Engineer: The target is the high-affinity zinc uptake system ATP-binding protein ZnuC: MSIALRARNLSVTYGPVQALDGVDIDVHYGRIHALIGTNGSGKSTLFKTLMGQLEPNSGRVDLTDHSPGSVAYVPQTEAVDWNFPIRVKDVVACGRRAGRWGRWWGGLGSKDTAIVEEALERTGLTPYRNRQIGRLSGGQKKRTFVARGLAQQTRVLLLDEPFAGVDATSQRHMTDLLRSISAEGTAVLVSTHDLARLSELADEVTLLNRSVIAHGSVDDVLQPDKLLAAFGDGAA

The starting binder is a nanobody, numbered sequentially along its chain: QLQLVESGGGLVQAGGSLRLSCTASGSVNAMGWFRQGPGKEREFVAVIAWRSGDTGYVDSVKGRFTISRDNAKNTLYLQMNSLKSEDTAVYYCAALSNEPGREVYWGKGTRVTVSS

Analyst: All structures and binding outcomes here are computer predictions, not measurements.

Engineer: Would tyrosine in place of the binder's Arg102 likely compromise its hold on the target?

Analyst: Yes, severely, the model predicts. Arg102 hydrogen-bonds to the backbone of Asp233 and Ala235 in a target loop, while the variant has no reliable placement. Tyrosine probably cannot reproduce arginine's flexible reach and multiple hydrogen-bond donors.

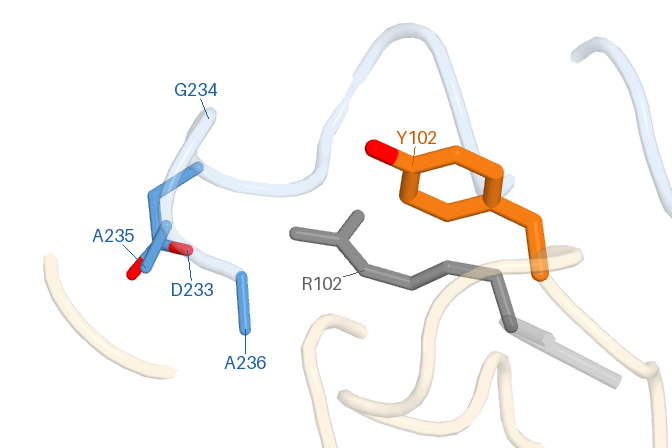
Tyrosine (orange) in place of Arg102 (gray), overlaid on the earlier pose, with target residues Asp233 to Ala236 in blue. Only one of the repeated predictions is pictured each time, with dashes for its possible hydrogen bonds; the text goes by what most predictions agree on, which may be fewer bonds.

Engineer: Identify the impact of valine in place of the binder's Ala49.

Analyst: Predicted binding strength drops sharply. Ala49 only grazes the target's Phe231, and the variant's position is uncertain. There may be no room for a branched side chain.

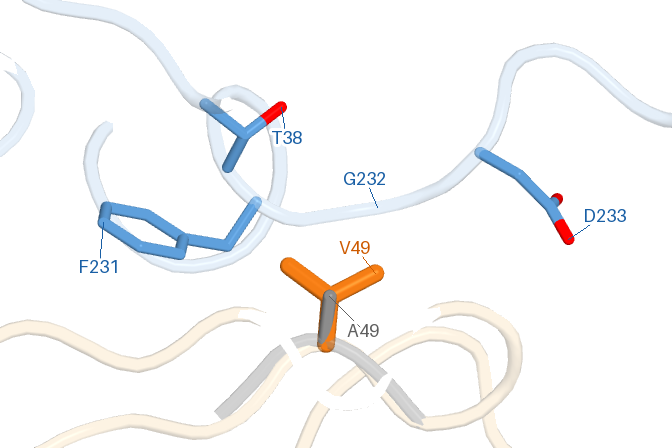
Valine in place of Ala49, overlaid on the earlier pose, with target Thr38 and Phe231 to Asp233.

Engineer: Tell me whether valine in place of the binder's Ala95 leaves binding better or worse.

Analyst: Far worse, by prediction. Ala95 makes marginal contact with the target's Leu228. No dependable arrangement emerges with valine, so crowding by its extra methyl groups is only an inference.

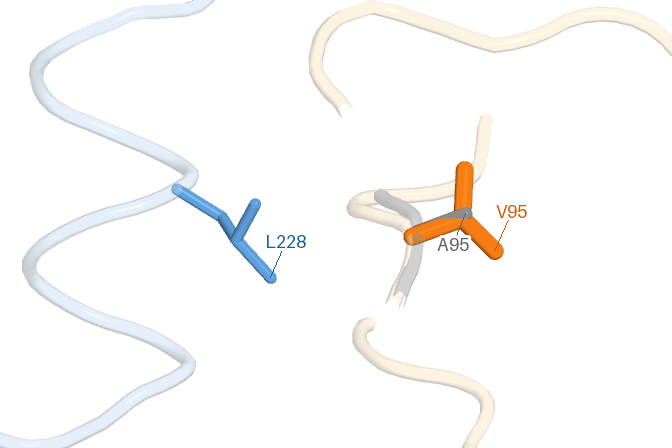
Valine in place of Ala95, overlaid on the earlier pose, with target Leu228.

Engineer: Does threonine in place of the binder's Arg102 weaken or strengthen binding?

Analyst: It weakens predicted binding. The new contacts are unresolved, but threonine is probably too short to reach the target backbone at Asp233 and Ala235 as arginine does.

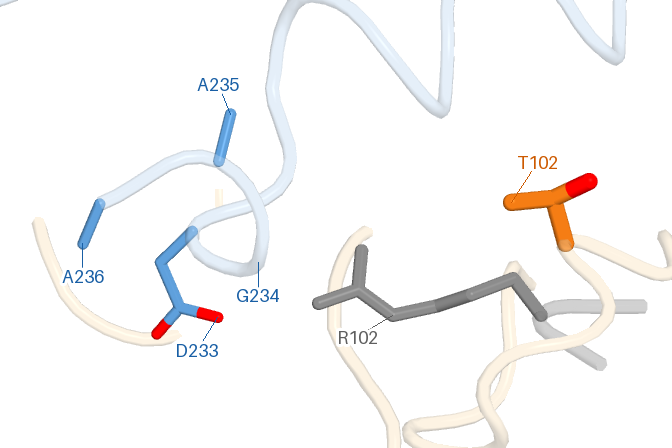
Threonine in place of Arg102, with target Asp233 to Ala236.

Engineer: Weaker or stronger: the binder with lysine in place of Leu96?

Analyst: Weaker, as modelled. Leu96 rests against the target's helical Leu228, and the variant cannot be placed with confidence. A charged side chain is presumably a poorer partner for that nonpolar surface.

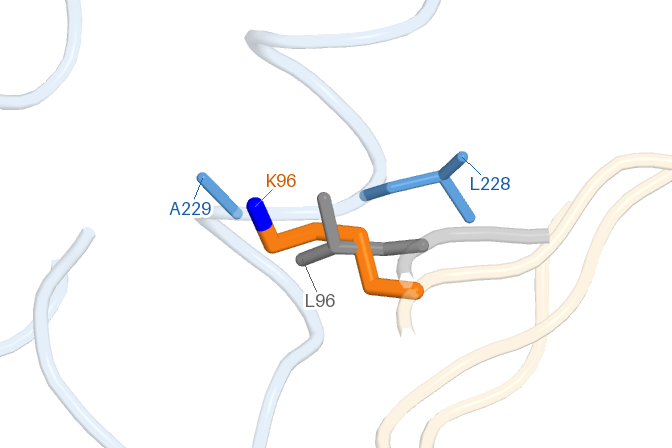
Lysine in place of Leu96, with target Leu228 and Ala229.

Engineer: Would serine in place of the binder's Asn29 likely compromise its hold?

Analyst: Unlikely; the hold is predicted to tighten. Asn29 lies against the target's Gly232 and hydrogen-bonds to the backbone of Asp233. Serine nestles against both without that bond, and the binder's Asp59 loses its salt bridge to target Arg197. A smaller residue may suit the loop, though the contacts do not clearly explain the gain. This variant replaces the starting design as the reference.

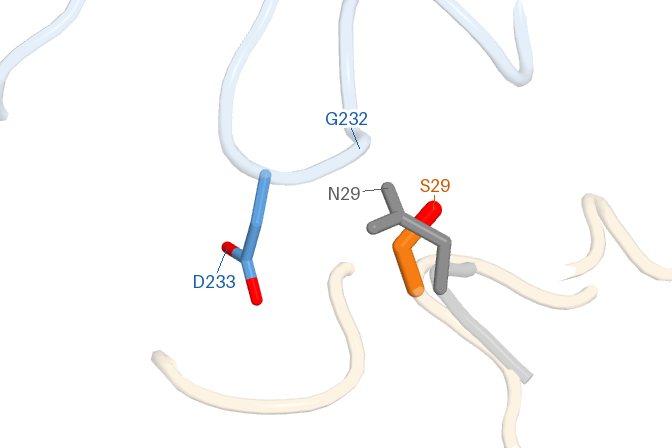
Serine in place of Asn29, with target Gly232 and Asp233.

Engineer: What is the impact of asparagine in place of the binder's Val47?

Analyst: Computed binding strength falls steeply. Val47 sits against the target's Phe231, whereas the variant finds no convincing fit. Burying a polar amide beside that aromatic ring is probably costly.

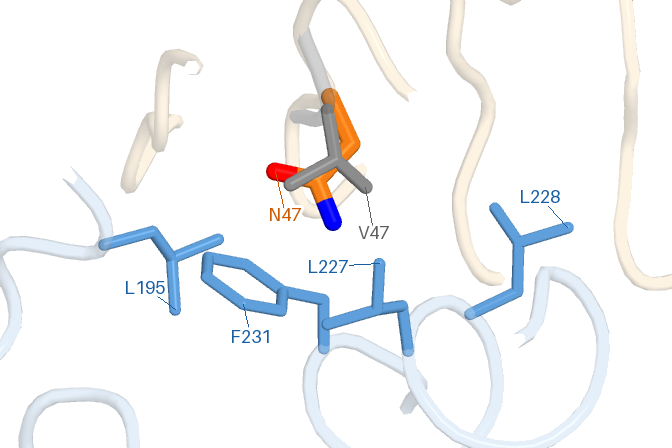
Asparagine in place of Val47, overlaid on the earlier pose, with target Leu195, Leu227, Leu228 and Phe231.

Engineer: With lysine in place of Val47 and histidine in place of Arg102, does the binder fare better or worse than the reference?

Analyst: Much worse, according to the prediction. In the reference, Val47 meets the target's Phe231 and Arg102 bonds to the backbone of its Asp233. The variant's contacts are uncertain. Lysine may bury a charge and histidine may fall short of the loop, but their effects cannot be separated.

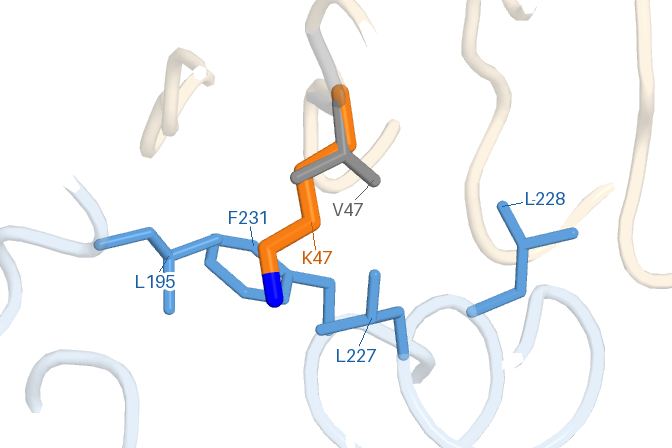
Lysine in place of Val47, overlaid on the earlier pose, with target Leu195, Leu227, Leu228 and Phe231.

Engineer: Does tryptophan in place of the binder's Thr55 weaken or strengthen binding?

Analyst: It is expected to weaken it. Thr55 just brushes the target's Phe231, and tryptophan only skims that residue and His193. The large ring gains little packing, though these contacts leave the loss unexplained.

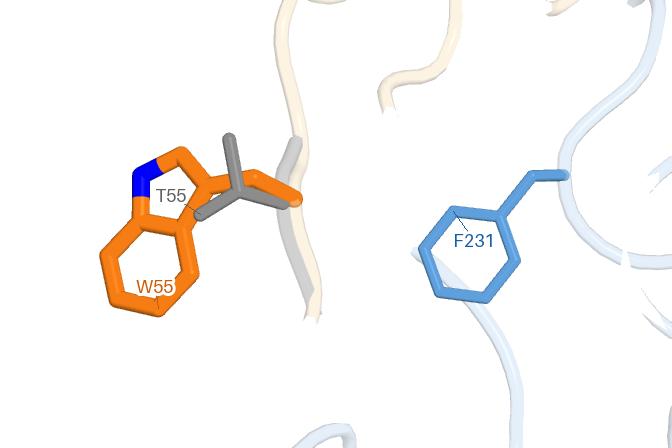
Tryptophan in place of Thr55, with target Phe231.

Engineer: Weaker or stronger: the binder with asparagine in place of Arg102?

Analyst: Far weaker in the model, with no trustworthy binding geometry. Asparagine can donate hydrogen bonds, but probably lacks the length to replace arginine's bond to the backbone of target Asp233.

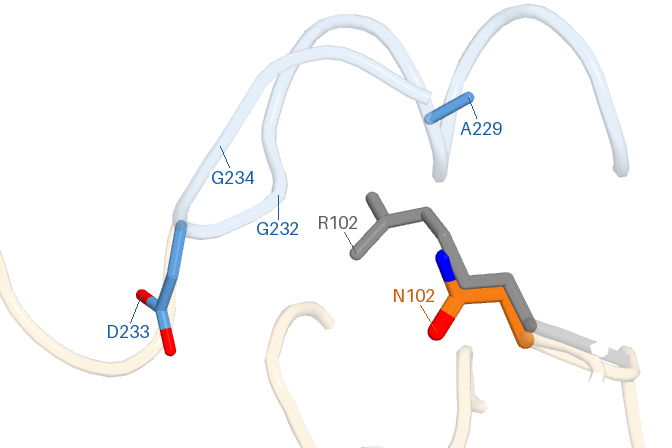
Asparagine in place of Arg102, with target Ala229 and Gly232 to Gly234.

Engineer: Would aspartate in place of the binder's Arg51 likely compromise its hold?

Analyst: Yes, the predicted loss is large. In the reference, Arg51 leans on the target's Asp233. The variant has no clear placement, and repulsion between the two aspartates is a plausible cause.

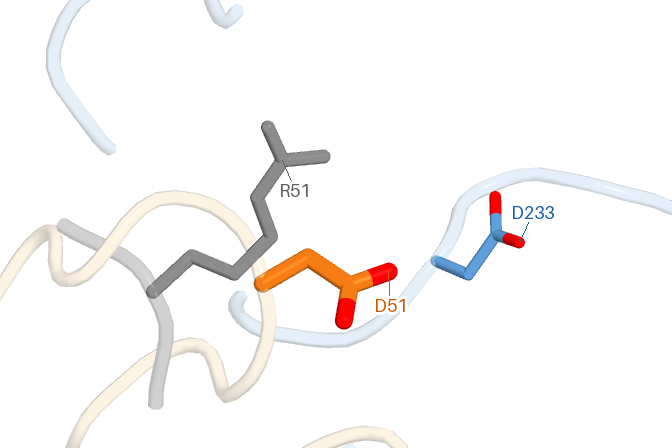
Aspartate in place of Arg51, with target Asp233.

Engineer: Identify the impact of isoleucine in place of the binder's Val47.

Analyst: Predicted binding strength increases greatly. Valine contacts the target's Phe231, while isoleucine also reaches Leu227 and Leu228. Its extra carbon seems to fill a hydrophobic gap along that helix. Elsewhere, the binder's Arg51 shifts from simple contact with target Asp233 to a salt bridge. This variant becomes the reference, keeping Ser29.

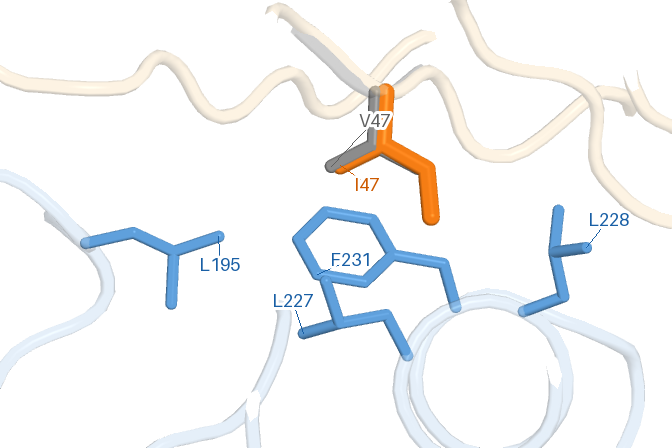
Isoleucine in place of Val47, with target Leu195, Leu227, Leu228 and Phe231.

Engineer: Tell me whether lysine in place of the binder's Ala30 leaves binding better or worse than the reference.

Analyst: Far worse, as computed. Ala30 tucks against the target's Leu228 and Phe231, and the variant does not settle into a credible position. Lysine's length and charge both look ill suited to this nonpolar spot.

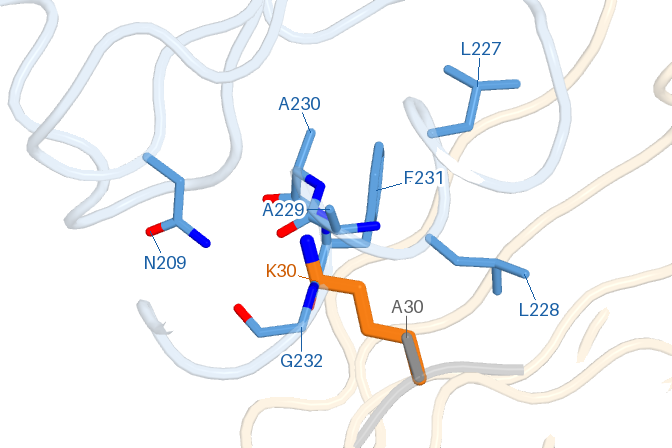
Lysine in place of Ala30, overlaid on the earlier pose, with target Asn209 and Leu227 to Gly232.

Engineer: Do tyrosine in place of Arg51 and glutamine in place of Asp54, both on the binder, weaken or strengthen binding?

Analyst: Together they strengthen predicted binding. Tyr51 gives up the salt bridge to target Asp233, but lies along Asp233, Gly234 and Ala235 and hydrogen-bonds to Asp233 through its own backbone. Gln54 keeps aspartate's contact with target Thr38 and its bond to the Asn39 backbone, and adds packing against Asn39.

The backbones of the binder's Trp50 and Ser52 also gain hydrogen bonds to target Asp233, while Ser29 trades its packing there for a backbone-to-backbone bond. This network may outweigh the lost salt bridge, but neither mutation can take the credit alone. Both enter the reference.

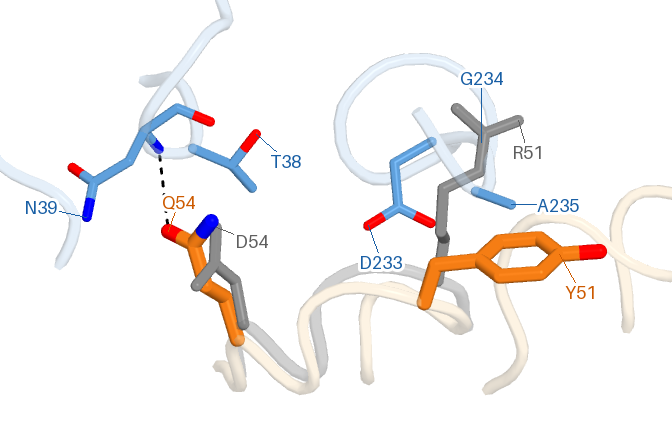
Tyrosine in place of Arg51 and glutamine in place of Asp54, with target Thr38, Asn39 and Asp233 to Ala235.

Engineer: Weaker or stronger: the binder with tyrosine in place of Gly32?

Analyst: Much weaker, the model suggests. Gly32 scarcely reaches the target's Leu228, and the variant's placement is unreliable. An aromatic ring probably cannot fit where there was no side chain.

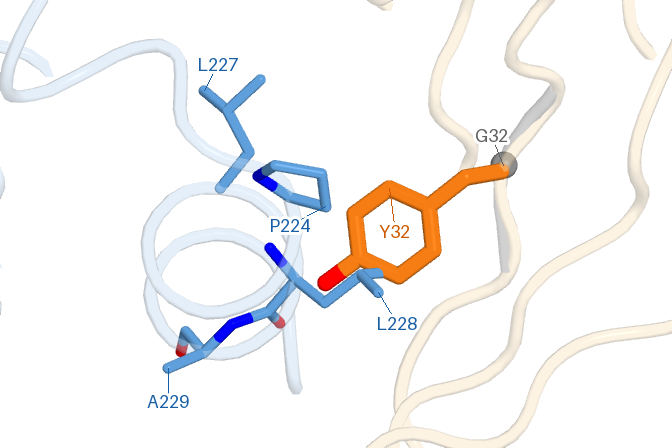
Tyrosine in place of Gly32, overlaid on the earlier pose, with target Pro224 and Leu227 to Ala229.

Engineer: Which variant ranks highest overall?

Analyst: The one carrying Ser29, Ile47, Tyr51 and Gln54, which has a confidently modelled interface and is predicted to bind far better than the start: QLQLVESGGGLVQAGGSLRLSCTASGSVSAMGWFRQGPGKEREFVAIIAWYSGQTGYVDSVKGRFTISRDNAKNTLYLQMNSLKSEDTAVYYCAALSNEPGREVYWGKGTRVTVSS

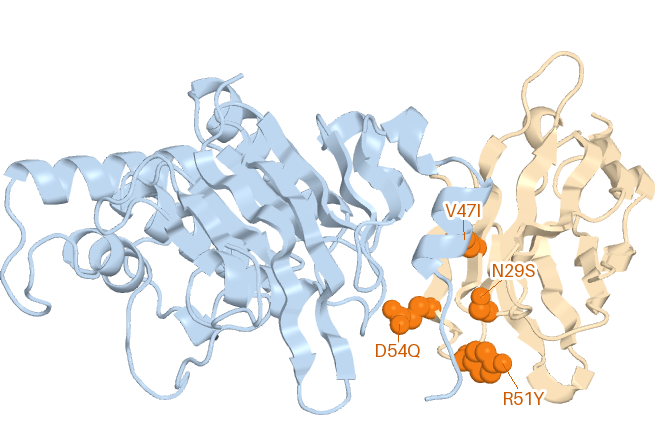
The whole final complex, with the target pale blue, the binder pale orange and side chains that differ from the start as orange spheres.

Engineer: What does this target want from a binder?

Analyst: The predictions favor closely fitted hydrophobic side chains over the target's helical Leu227, Leu228 and Phe231. The binder supplies Ala30, Ala49, Leu96 and Ile47, where isoleucine does much better than valine. Its Phe34, Phe44, Val104 and Trp106 extend that surface, also covering target Pro224 and Leu195, though no variant tests them.

The target's loops appear to suit hydrogen bonds combined with packing. The binder's small Ser29 and its Trp50 to Ser52 stretch gather around target Asp233, while Gln54 meets target Thr38 and Asn39, with Tyr51 and Gln54 favored as a pair. The binder's Lys62 adds a salt bridge to target Asp194. Arginine outranks every replacement tried at binder position 102, although it is not among the final design's main contacts.

On the binder, the predictions argue against polar or charged residues at 30, 47 and 96, a negative charge at 51, and added bulk at 32, 49, 55 and 95, where a light contact need not mean spare room.